# Fitting a minibinder to a siderophore-interacting protein

How can a small protein cover exposed hydrophobic side chains while also accommodating the charges and backbone polar groups around them? That is the problem posed by this site on the siderophore-interacting protein of *Paenarthrobacter histidinolovorans*, where a helix lies near strands and loops.

Target sequence: MKRNWEGVVLKVMGAKDFTLEVTAREEITPDFLRIHVRDGGLLKVCDLHPTMWIRLWFNDSGKAHQRAYTLVNPDPEAGTFSMDFAMHSGVAADWARTVEAGDTIDATVQGSSFAFPQPTPRRIWVVGDPASLPAINSLLDARGPGGAPVTAWLEYQHDADPSLEIRTSSDDVVTWIPRKRDGAALVEEVCGALTAHTVSVADDFFWVACEASSTRAIVKHLKKELGVDKHRIDALGYWRA

Starting binder, 77 residues: MNRIFFEDEDDGELTIRIKPDEGEKLSKEKIKEKLVKGLRKNGYNNVSLSDLKVVEDEDDDDVVTIKINLDKIKKKK

Modelled complex:
């Protein structure tokens, strides 16, 4: 069985299923791989949006595990896209390191959505890491001319991670923060900086997509200490330590 | 469009968090009925409404959090 009770729940809740075929594996850095796929018809039936992600199903010793991955360079005409794998944990990393052209993987489309707030925010504050970097680049691409400037903090664990491409404009600011003290360094840097800056709780937008407990801590700070309304925050824990 | 999250096992329980789309409210009772019906149709015949506990999500009032007894899910035949 490629799926378990979680797959049944997703099916009951209206998820769409596809089989992807791997066409190539590309090493961006030793710790960051790009997997190219044929989409199994996904792009013909699912509308694209910025930061779009899908659930991949991995087999770990007979147990099905799902992990979310962002669509990179989707091409509906060709029926192709890529997915970037930041090397964090076992089963997905093992798959990405060993997958060959012609291999297949099942995917489920459920739960991904995003739209920029209207009117255009004064500034978008971003917190992420290599796992969410593909989504951040998608957000930056979709922002377009005249879009809000982005201030981003990106946590990293591998020496080459700060060399990864970030498609910023001249008004954007990016700071790479090494992961230390189980993520506390990122949380302290971000929360301290947000407190020191004059953020606009009414006009700014916050996009937080990093390790789950760090994401939760930053969102709590935004809501409880800074008074940011939940509708100004888009947050999702992309992985768990 | 509802975002669904699955959490690891804790003390023999499984946790599902369902976050509604912007502006949408979720009926806790309808979700439980839908889940039980779907699980039973897919071989989890021992699941009933009483096996699904709705708990408060401490981080988001709009989220419906459901806990399910692991024994009802892992003993499928």
């Amino acid at each position: 069985m490629k799926r378990n009770w979680e797959g049944v729940v997703l099916k009951v809740m209206g998820a769409k299923d596809f089989t992807l075929e791997v066409t190539a594996r590309e090493e961006i850095t030793p710790d960051f791989l790009r997997i190219h796929v044929r989409d199994g018809g996904l792009l013909k039936v699912c509308d694209l949006h910025p930061t779009m992600w899908i659930r991949l199903w991995f087999n770990d010793s007979g147990k099905a595990h799902q992990r979310a991955y962002t669509l990179v360079n989707p091409d509906p005409e060709a029926g192709t896209f890529s997915m970037d794998f930041a090397m964090h944990s076992g089963v997905a990393a093992d798959w990405a390191r060993t997958v060959e052209a012609g291999d297949t993987i099942d995917a489920t489309v459920q739960g991904s959505s995003f739209a920029f707030p209207q009117p255009t925010p004064r500034r978008i504050w971003v917190v992420g890491d290599p796992a969410s970097l593909p989504a951040i680049n998608s957000l930056l691409d979709a922002r377009g001319p005249g879009g809000a400037p982005v201030t981003a903090w990106l946590e990293y664990q591998h020496d080459a991670d700060p060399s990864l491409e970030i498609r910023t404009s001249s008004d954007d600011v990016v700071t790479w923060i090494p992961r230390k003290r189980d993520g506390a360094a990122l949380v302290e840097e971000v929360c301290g900086a947000l407190t020191a800056h004059t953020v606009s709780v009414a006009d700014d937008f916050f996009w937080v997509a990093c390790e789950a407990s760090s994401t939760r801590a930053i969102v709590k700070h935004l809501k409880k200490e800074l008074g940011v309304d939940k509708h100004r925050i888009d947050a999702l824990g992309y992985w768990r330590a | 469009m509802n975002r669904i999250f699955f959490e690891d096992e804790d003390d023999g329980e499984l946790t599902i968090r369902i976050k509604p789309d912007e502006g949408e409210k979720l009926s806790k009772e309808k979700i439980k009925e839908k889940l039980v019906k779907g699980l039973r149709k897919n071989g989890y015949n021992n699941v009933s409404l009483s096996d699904l506990k709705v708990v408060e999500d401490e981080d988001d009032d709009d989220v419906v959090t459901i806990k399910i007894n692991l024994d009802k899910i892992k003993k499928k035949k």

Every structure and binding verdict here comes from computation, with no experimental measurement behind it. Each mutant is built on the best design so far, the incumbent, and compared with it. All changes are in the binder, and the contact partners named are the target's.

## The first strand and its neighbors

In the binder's first strand, Arg3 rests on target Gly111, and Phe6 sits among target Trp5, Glu6, Val9, Leu10 and Gln66. What is the expected binding outcome of R3K/F6W? Probably greatly diminished binding. The mutant finds no reliable placement, so there are no new contacts to read. Tryptophan may be too large for the space phenylalanine fills, though the two changes cannot be separated here.

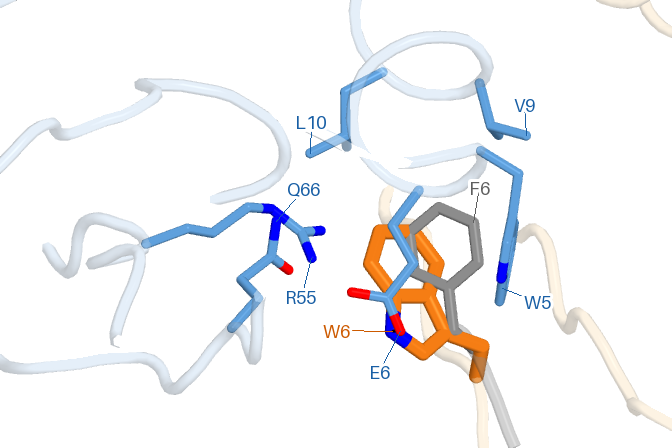
F6W beside target Trp5, Glu6, Val9 and Leu10, with the old side chain gray, the new one orange and target residues blue. In every panel, a dashed line is a polar contact in that particular model; only those that persist from model to model count as bonds in the text.

Binder Met1 and Arg3 lie against target Gly111, the former only lightly. Helical Lys34 covers target Val12 and Met13, and loop residue Tyr44 packs on target Trp5 and hydrogen-bonds to its backbone. Is M1L/R3S/K34S/Y44I predicted to bind more strongly or more weakly? More weakly. Ser3 gains a hydrogen bond to the Gly111 backbone, but Leu1 has no lasting partner, Ser34 only grazes Val12, and Ile44 meets Trp5 without the hydrogen bond. The smaller side chains at 34 and 44 may cover the target helix less well.

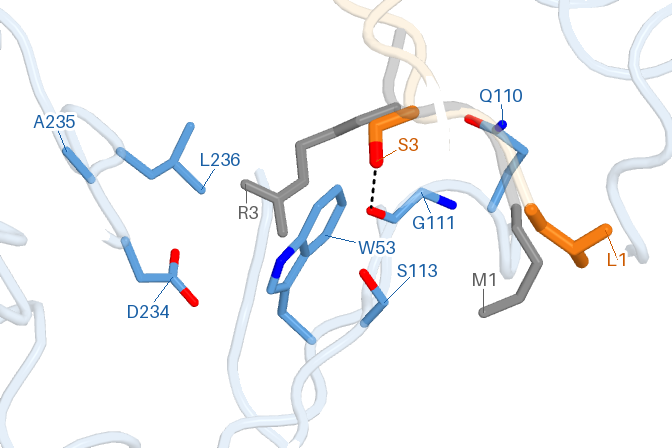
R3S and M1L near target Gln110 and Gly111.

## The binder's helix

In the binder's helix, Gly38 skims target Val8 and Val12, and Leu39 packs against Val8. Loop residue Asp60 brushes target Lys230. Does G38A/L39A/D60S leave predicted binding better or worse than the incumbent's? Far worse. No dependable complex emerges. Alanine might crowd a close approach at 38 or leave a hollow at 39, but neither idea is tested alone.

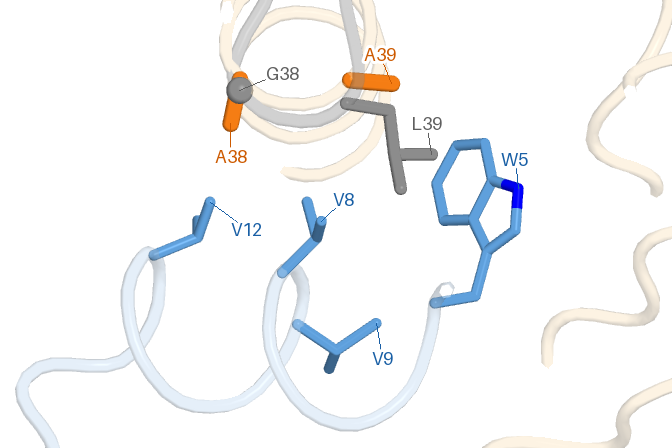
L39A and G38A facing target Trp5, Val8, Val9 and Val12.

Helical Asn42 contacts target Val8. In the binder's loops, Met1 grazes target Gly111 and Asp61 has no regular partner. Would M1G/N42E/D61E be predicted to mature affinity? Yes, and this mutant becomes the incumbent. Glu42 packs against target Lys11 and forms a salt bridge with it, Glu61 just reaches target Lys230, and Gly1 makes no lasting contact. Binder Leu70 moves onto target Trp5 as Phe6, Leu14 and Ile16 ease away. The new charge pair is the likeliest benefit, although it arrives with other changes.

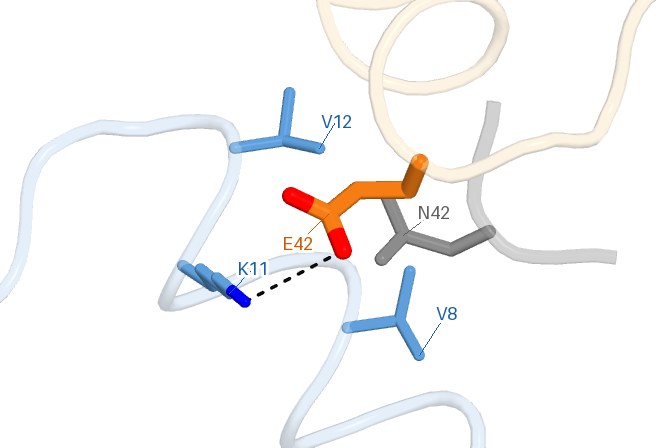
N42E with target Val8, Lys11 and Val12.

Binder Glu42 now pairs with target Lys11, while Phe5, in the first strand, lies on target Leu236. What binding outcome is expected from F5H/E42P? Probably much poorer binding. Pro42 touches target Val8 but cannot form the salt bridge, and His5 scarcely reaches Leu236. Both losses could matter, and proline may also distort the helix because it lacks a backbone NH.

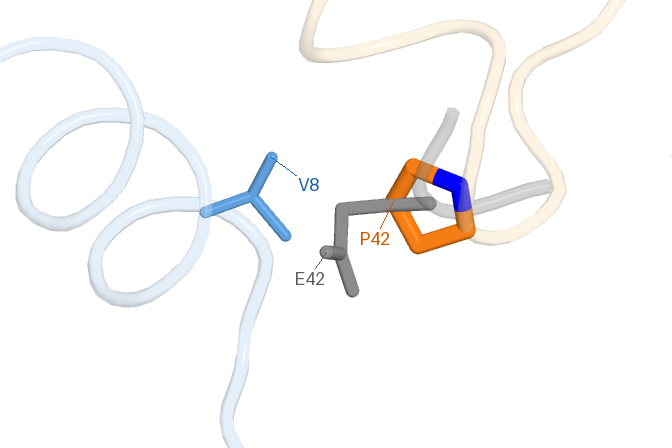
E42P near target Val8, with the old binder laid onto the new pose.

Along the binder's helix, Leu35 packs on target Met13, and Leu39 now lightly touches target Trp5, Val8 and Val12. Which word fits the predicted binding of L35H/L39F, stronger or weaker? Weaker, by a wide margin. His35 contacts target Val9, Val12 and Met13, and Phe39 contacts Trp5, Val8 and Val9. However, binder Ile4 loses target Leu10 and its backbone hydrogen bond to Gln110. The rings may wedge the strand out of place, and histidine is a rather polar partner for this hydrophobic face.

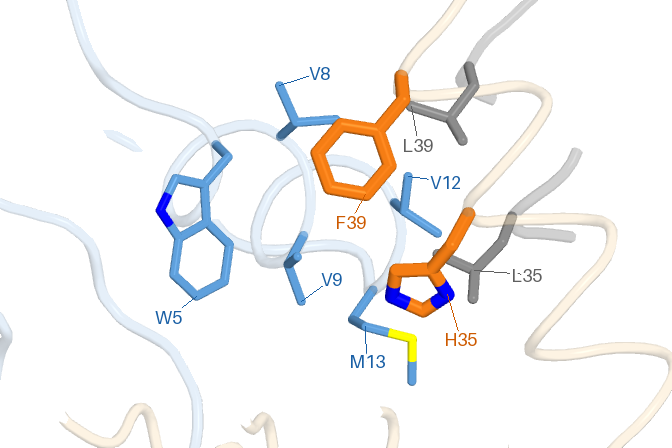
L35H and L39F against target Trp5, Val8, Val9, Val12 and Met13.

## The strand beside Gln110

Binder Arg3 packs on target Trp53 and Gly111, hydrogen-bonding to the latter's backbone, while Phe6 covers target Glu6, Val9 and Leu10. In the loops, Glu61 skims target Lys230 and Lys75 is free of the target. Is the binder predicted to do better or worse with R3V/F6S/E61Y/K75Y? Much worse. The pose shifts, and Val3 takes over contacts that binder Ile4 had, packing on target Met13 and Gln110 and making backbone hydrogen bonds to Arg55 and Gln110. Ser6 and both tyrosines find no steady partner. The strand seems to slip out of register, perhaps because the ring at 6 no longer anchors it.

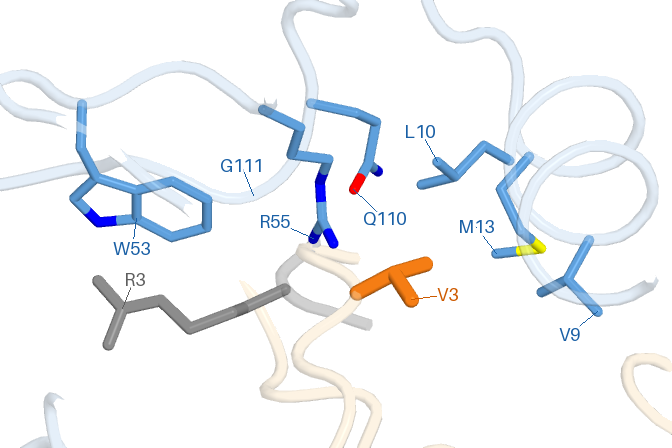
R3V among target Met13, Trp53, Arg55, Gln110 and Gly111.

Next to binder Arg3, which lies on target Trp53 and Gly111, Ile4 packs against target Leu10, Met13 and Gln110, with backbone hydrogen bonds to Arg55 and Gln110. Loop residues Glu22 and Tyr44 touch target His231 and Trp5, respectively. Should R3H/I4A/E22A/Y44L mature affinity, according to the model? No, it is predicted to erode affinity. His3 and Leu44 keep their predecessors' contacts, but Ala22 loses His231 and Ala4 retains only the bond to Arg55. Lost hydrophobic packing at 4 is a plausible main cost.

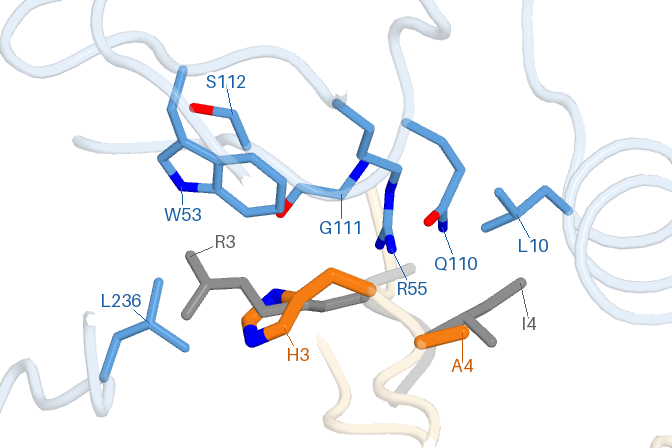
R3H and I4A near target Leu10, Trp53, Arg55, Gln110 and Gly111.

Binder Ile4 packs on target Leu10, Met13 and Gln110, and helical Leu35 shares Met13. Leu14, in the second strand, grazes target Trp5 and Val9, while loop residue Ile73 rests on Trp5. What should we expect of I4G/L14V/L35Y/I73F? Probably sharply reduced binding. The model gives no trustworthy pose. Glycine removes the side chain at 4 and loosens the strand, while tyrosine may overfill position 35, but the blame cannot be apportioned.

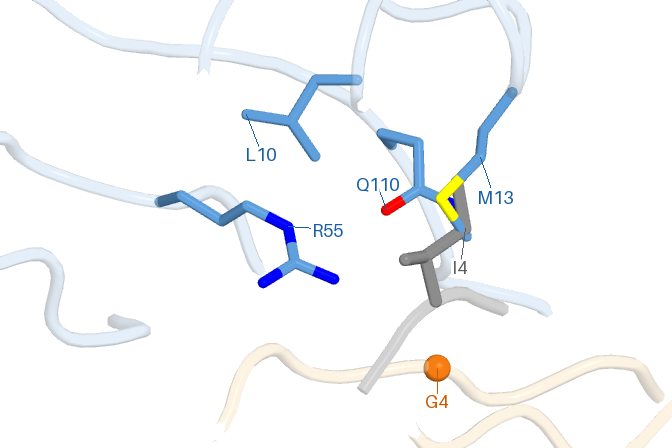
I4G with target Leu10, Met13, Arg55 and Gln110.

Asn2, at the start of the binder's first strand, makes a backbone hydrogen bond to target Gln110. Is predicted binding stronger or weaker with N2F? Stronger, so N2F joins the incumbent. Phe2 keeps the bond, which needs no particular side chain, and lays its ring on target Met13. This lone change earns the credit, probably because methionine's flexible, sulfur-containing side chain packs well against aromatic rings.

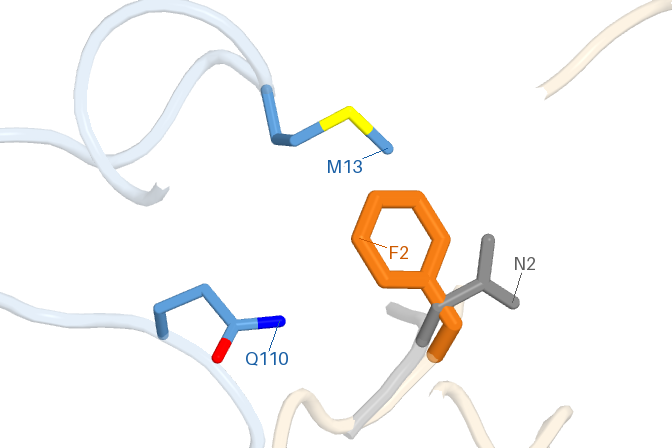
N2F beside target Met13 and Gln110.

## The loops and adjoining strands

Binder loop residue Glu22 lies on target His231, and helical Leu39 lightly touches target Trp5, Val8 and Val12. Does E22L/L39I leave modelled binding better or worse than the incumbent's? Better, and both changes are carried forward. Leu22 packs against target Phe205, His231 and Ile233, and Ile39 settles on Trp5. Binder Asp21 also engages target Ser112 and Ser113, hydrogen-bonding to the latter's backbone, while Arg3 releases Gly111. Leucine likely suits this largely nonpolar patch better than a carboxylate does, though Ile39 may contribute too.

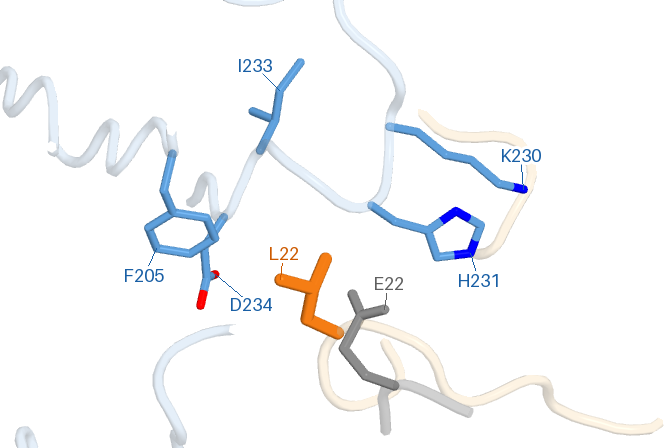
E22L with target Phe205, His231 and Ile233.

Glu9, in a binder loop, only brushes target Lys2. Would E9V count as an affinity-maturing change? No, predicted affinity stays about flat, and the incumbent stands. Val9 is just as loosely associated with Lys2, and binder Leu14 loses contact with target Trp5. The position seems too peripheral for its charge to matter much.

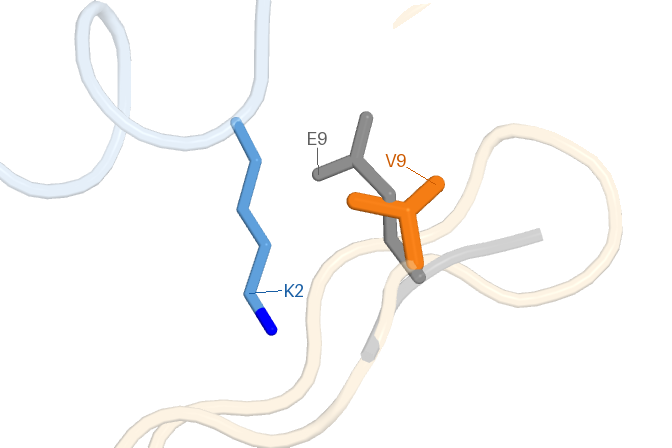
E9V near target Lys2.

Binder Phe2 packs on target Met13 and Gln110, Lys19 in the second strand grazes target Ala235, and loop residue Leu70 touches target Trp5. How is F2L/K19E/L70M expected to affect binding? It probably diminishes binding. Met70 stays on Trp5, but Leu2 has only a backbone hydrogen bond to Gln110, and Glu19 has no steady partner. Binder Asp21 also loses target Ser112 and its bond to the Ser113 backbone. Given the N2F result, removing the ring from Met13 is a likely cause.

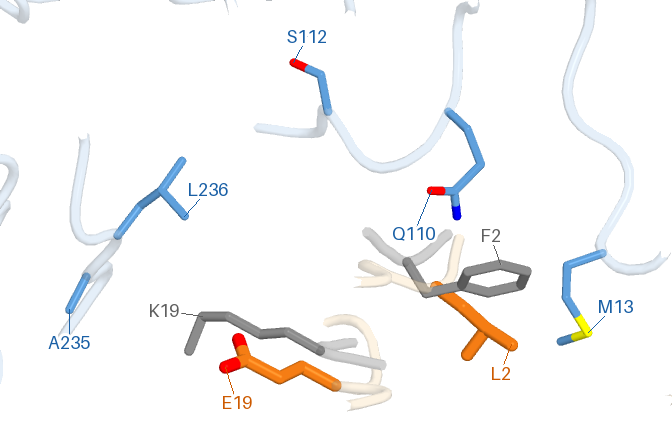
F2L and K19E with target Met13, Gln110, Ser112 and Ala235.

At the binder's N-terminus, Gly1 skims target Gly111 and Ser112, and Arg3 now packs on target Trp53 and Leu236. Which describes the predicted binding of G1N/R3K, stronger or weaker? Neither; it is about equal, and the changes are not kept. Asn1 makes no lasting contact, while Lys3 lies on Trp53 and Gly111. Binder Asp21 leaves target Ser112 and Ser113 at little apparent cost. Lysine's long, cationic side chain seems an adequate substitute for arginine, which points to F6W as the likelier problem in R3K/F6W.

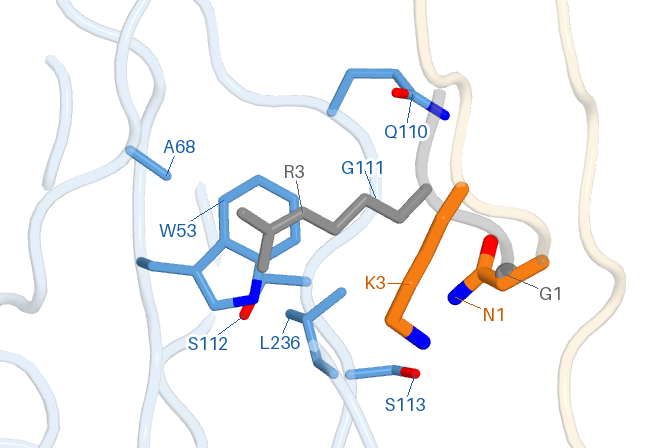
R3K and G1N near target Trp53, Gly111, Ser112 and Leu236.

Binder Phe6 covers target Glu6, Val9 and Leu10, and Lys19 just reaches target Ala235. Is F6P/K19A predicted to bind better or worse than the incumbent? Far worse. Pro6 touches Glu6 and Leu10 but misses Val9, and Ala19 has no regular contact. Binder Asp8 comes near target Glu6, bringing like charges together, and Asp21 again leaves the serines. Proline probably both underfills the site and disrupts the strand.

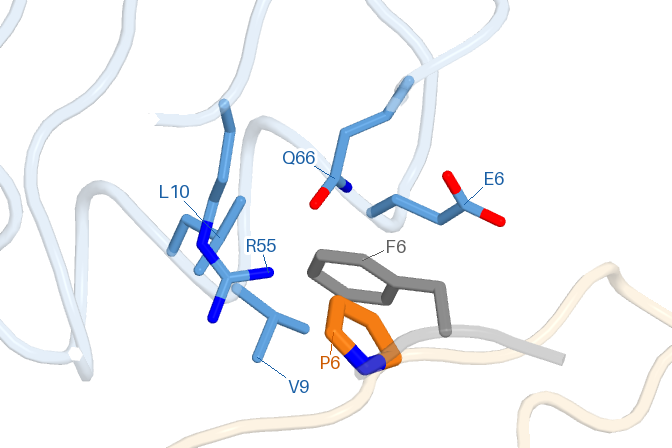
F6P against target Glu6, Val9 and Leu10.

Ile18, in the binder's second strand, lightly touches target Met13, while loop residues Asp11, Glu56 and Asp71 have no steady target partners. Would D11K/I18F/E56P/D71T be expected to mature affinity? Yes, affinity is predicted to improve, and this mutant becomes the incumbent. Phe18 packs on Met13, while the new loop residues stay clear of the target. Another ring against the methionine is the simplest explanation, although indirect effects of the loop changes cannot be excluded.

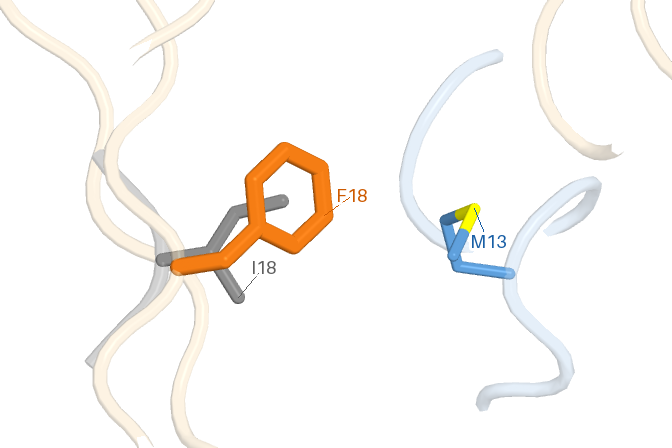
I18F beside target Met13.

## What this target wants from a binder

The best design overall carries M1G/N2F/D11K/I18F/E22L/L39I/N42E/E56P/D61E/D71T. It is predicted to bind far better than the starting design, with a confidently modelled interface.

Final binder: GFRIFFEDEDKGELTIRFKPDLGEKLSKEKIKEKLVKGIRKEGYNNVSLSDLKVVPDEDDEDVVTIKINLTKIKKKK

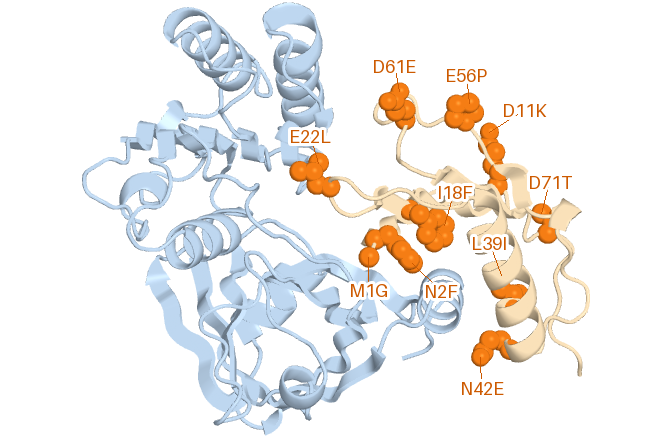
The final complex, with the target pale blue, the binder pale orange and side chains that differ from the start shown as orange spheres.

The predictions favor close hydrophobic coverage of the target's N-terminal helix. Target Met13 is the focus, surrounded by binder Phe2, Ile4, Phe18, Lys34 and Leu35. Only the ring at position 2 has a benefit shown in isolation. Binder Phe6 fits against target Val9 and Leu10, while Leu14, Ile39, Tyr44, Leu70 and Ile73 gather around target Trp5.

Beside the helix, the models favor a strand whose backbone bonds to target Arg55, with arginine or lysine at 3 against target Trp53 and phenylalanine at 5 against Leu236. Leucine at 22 suits the patch at target Phe205 and His231. Acidic side chains meet the positive rim: binder Glu42 pairs with target Lys11, Asp59 with Arg216, and Glu61 and Asp62 with Lys230.

The predictions argue against shrinking Ile4, replacing Phe6 with tryptophan, serine or proline, putting polar rings at 35, using alanine or phenylalanine at 39, or placing proline at 42. Each of these appears alongside other changes, so they are cautions about fit rather than isolated effects.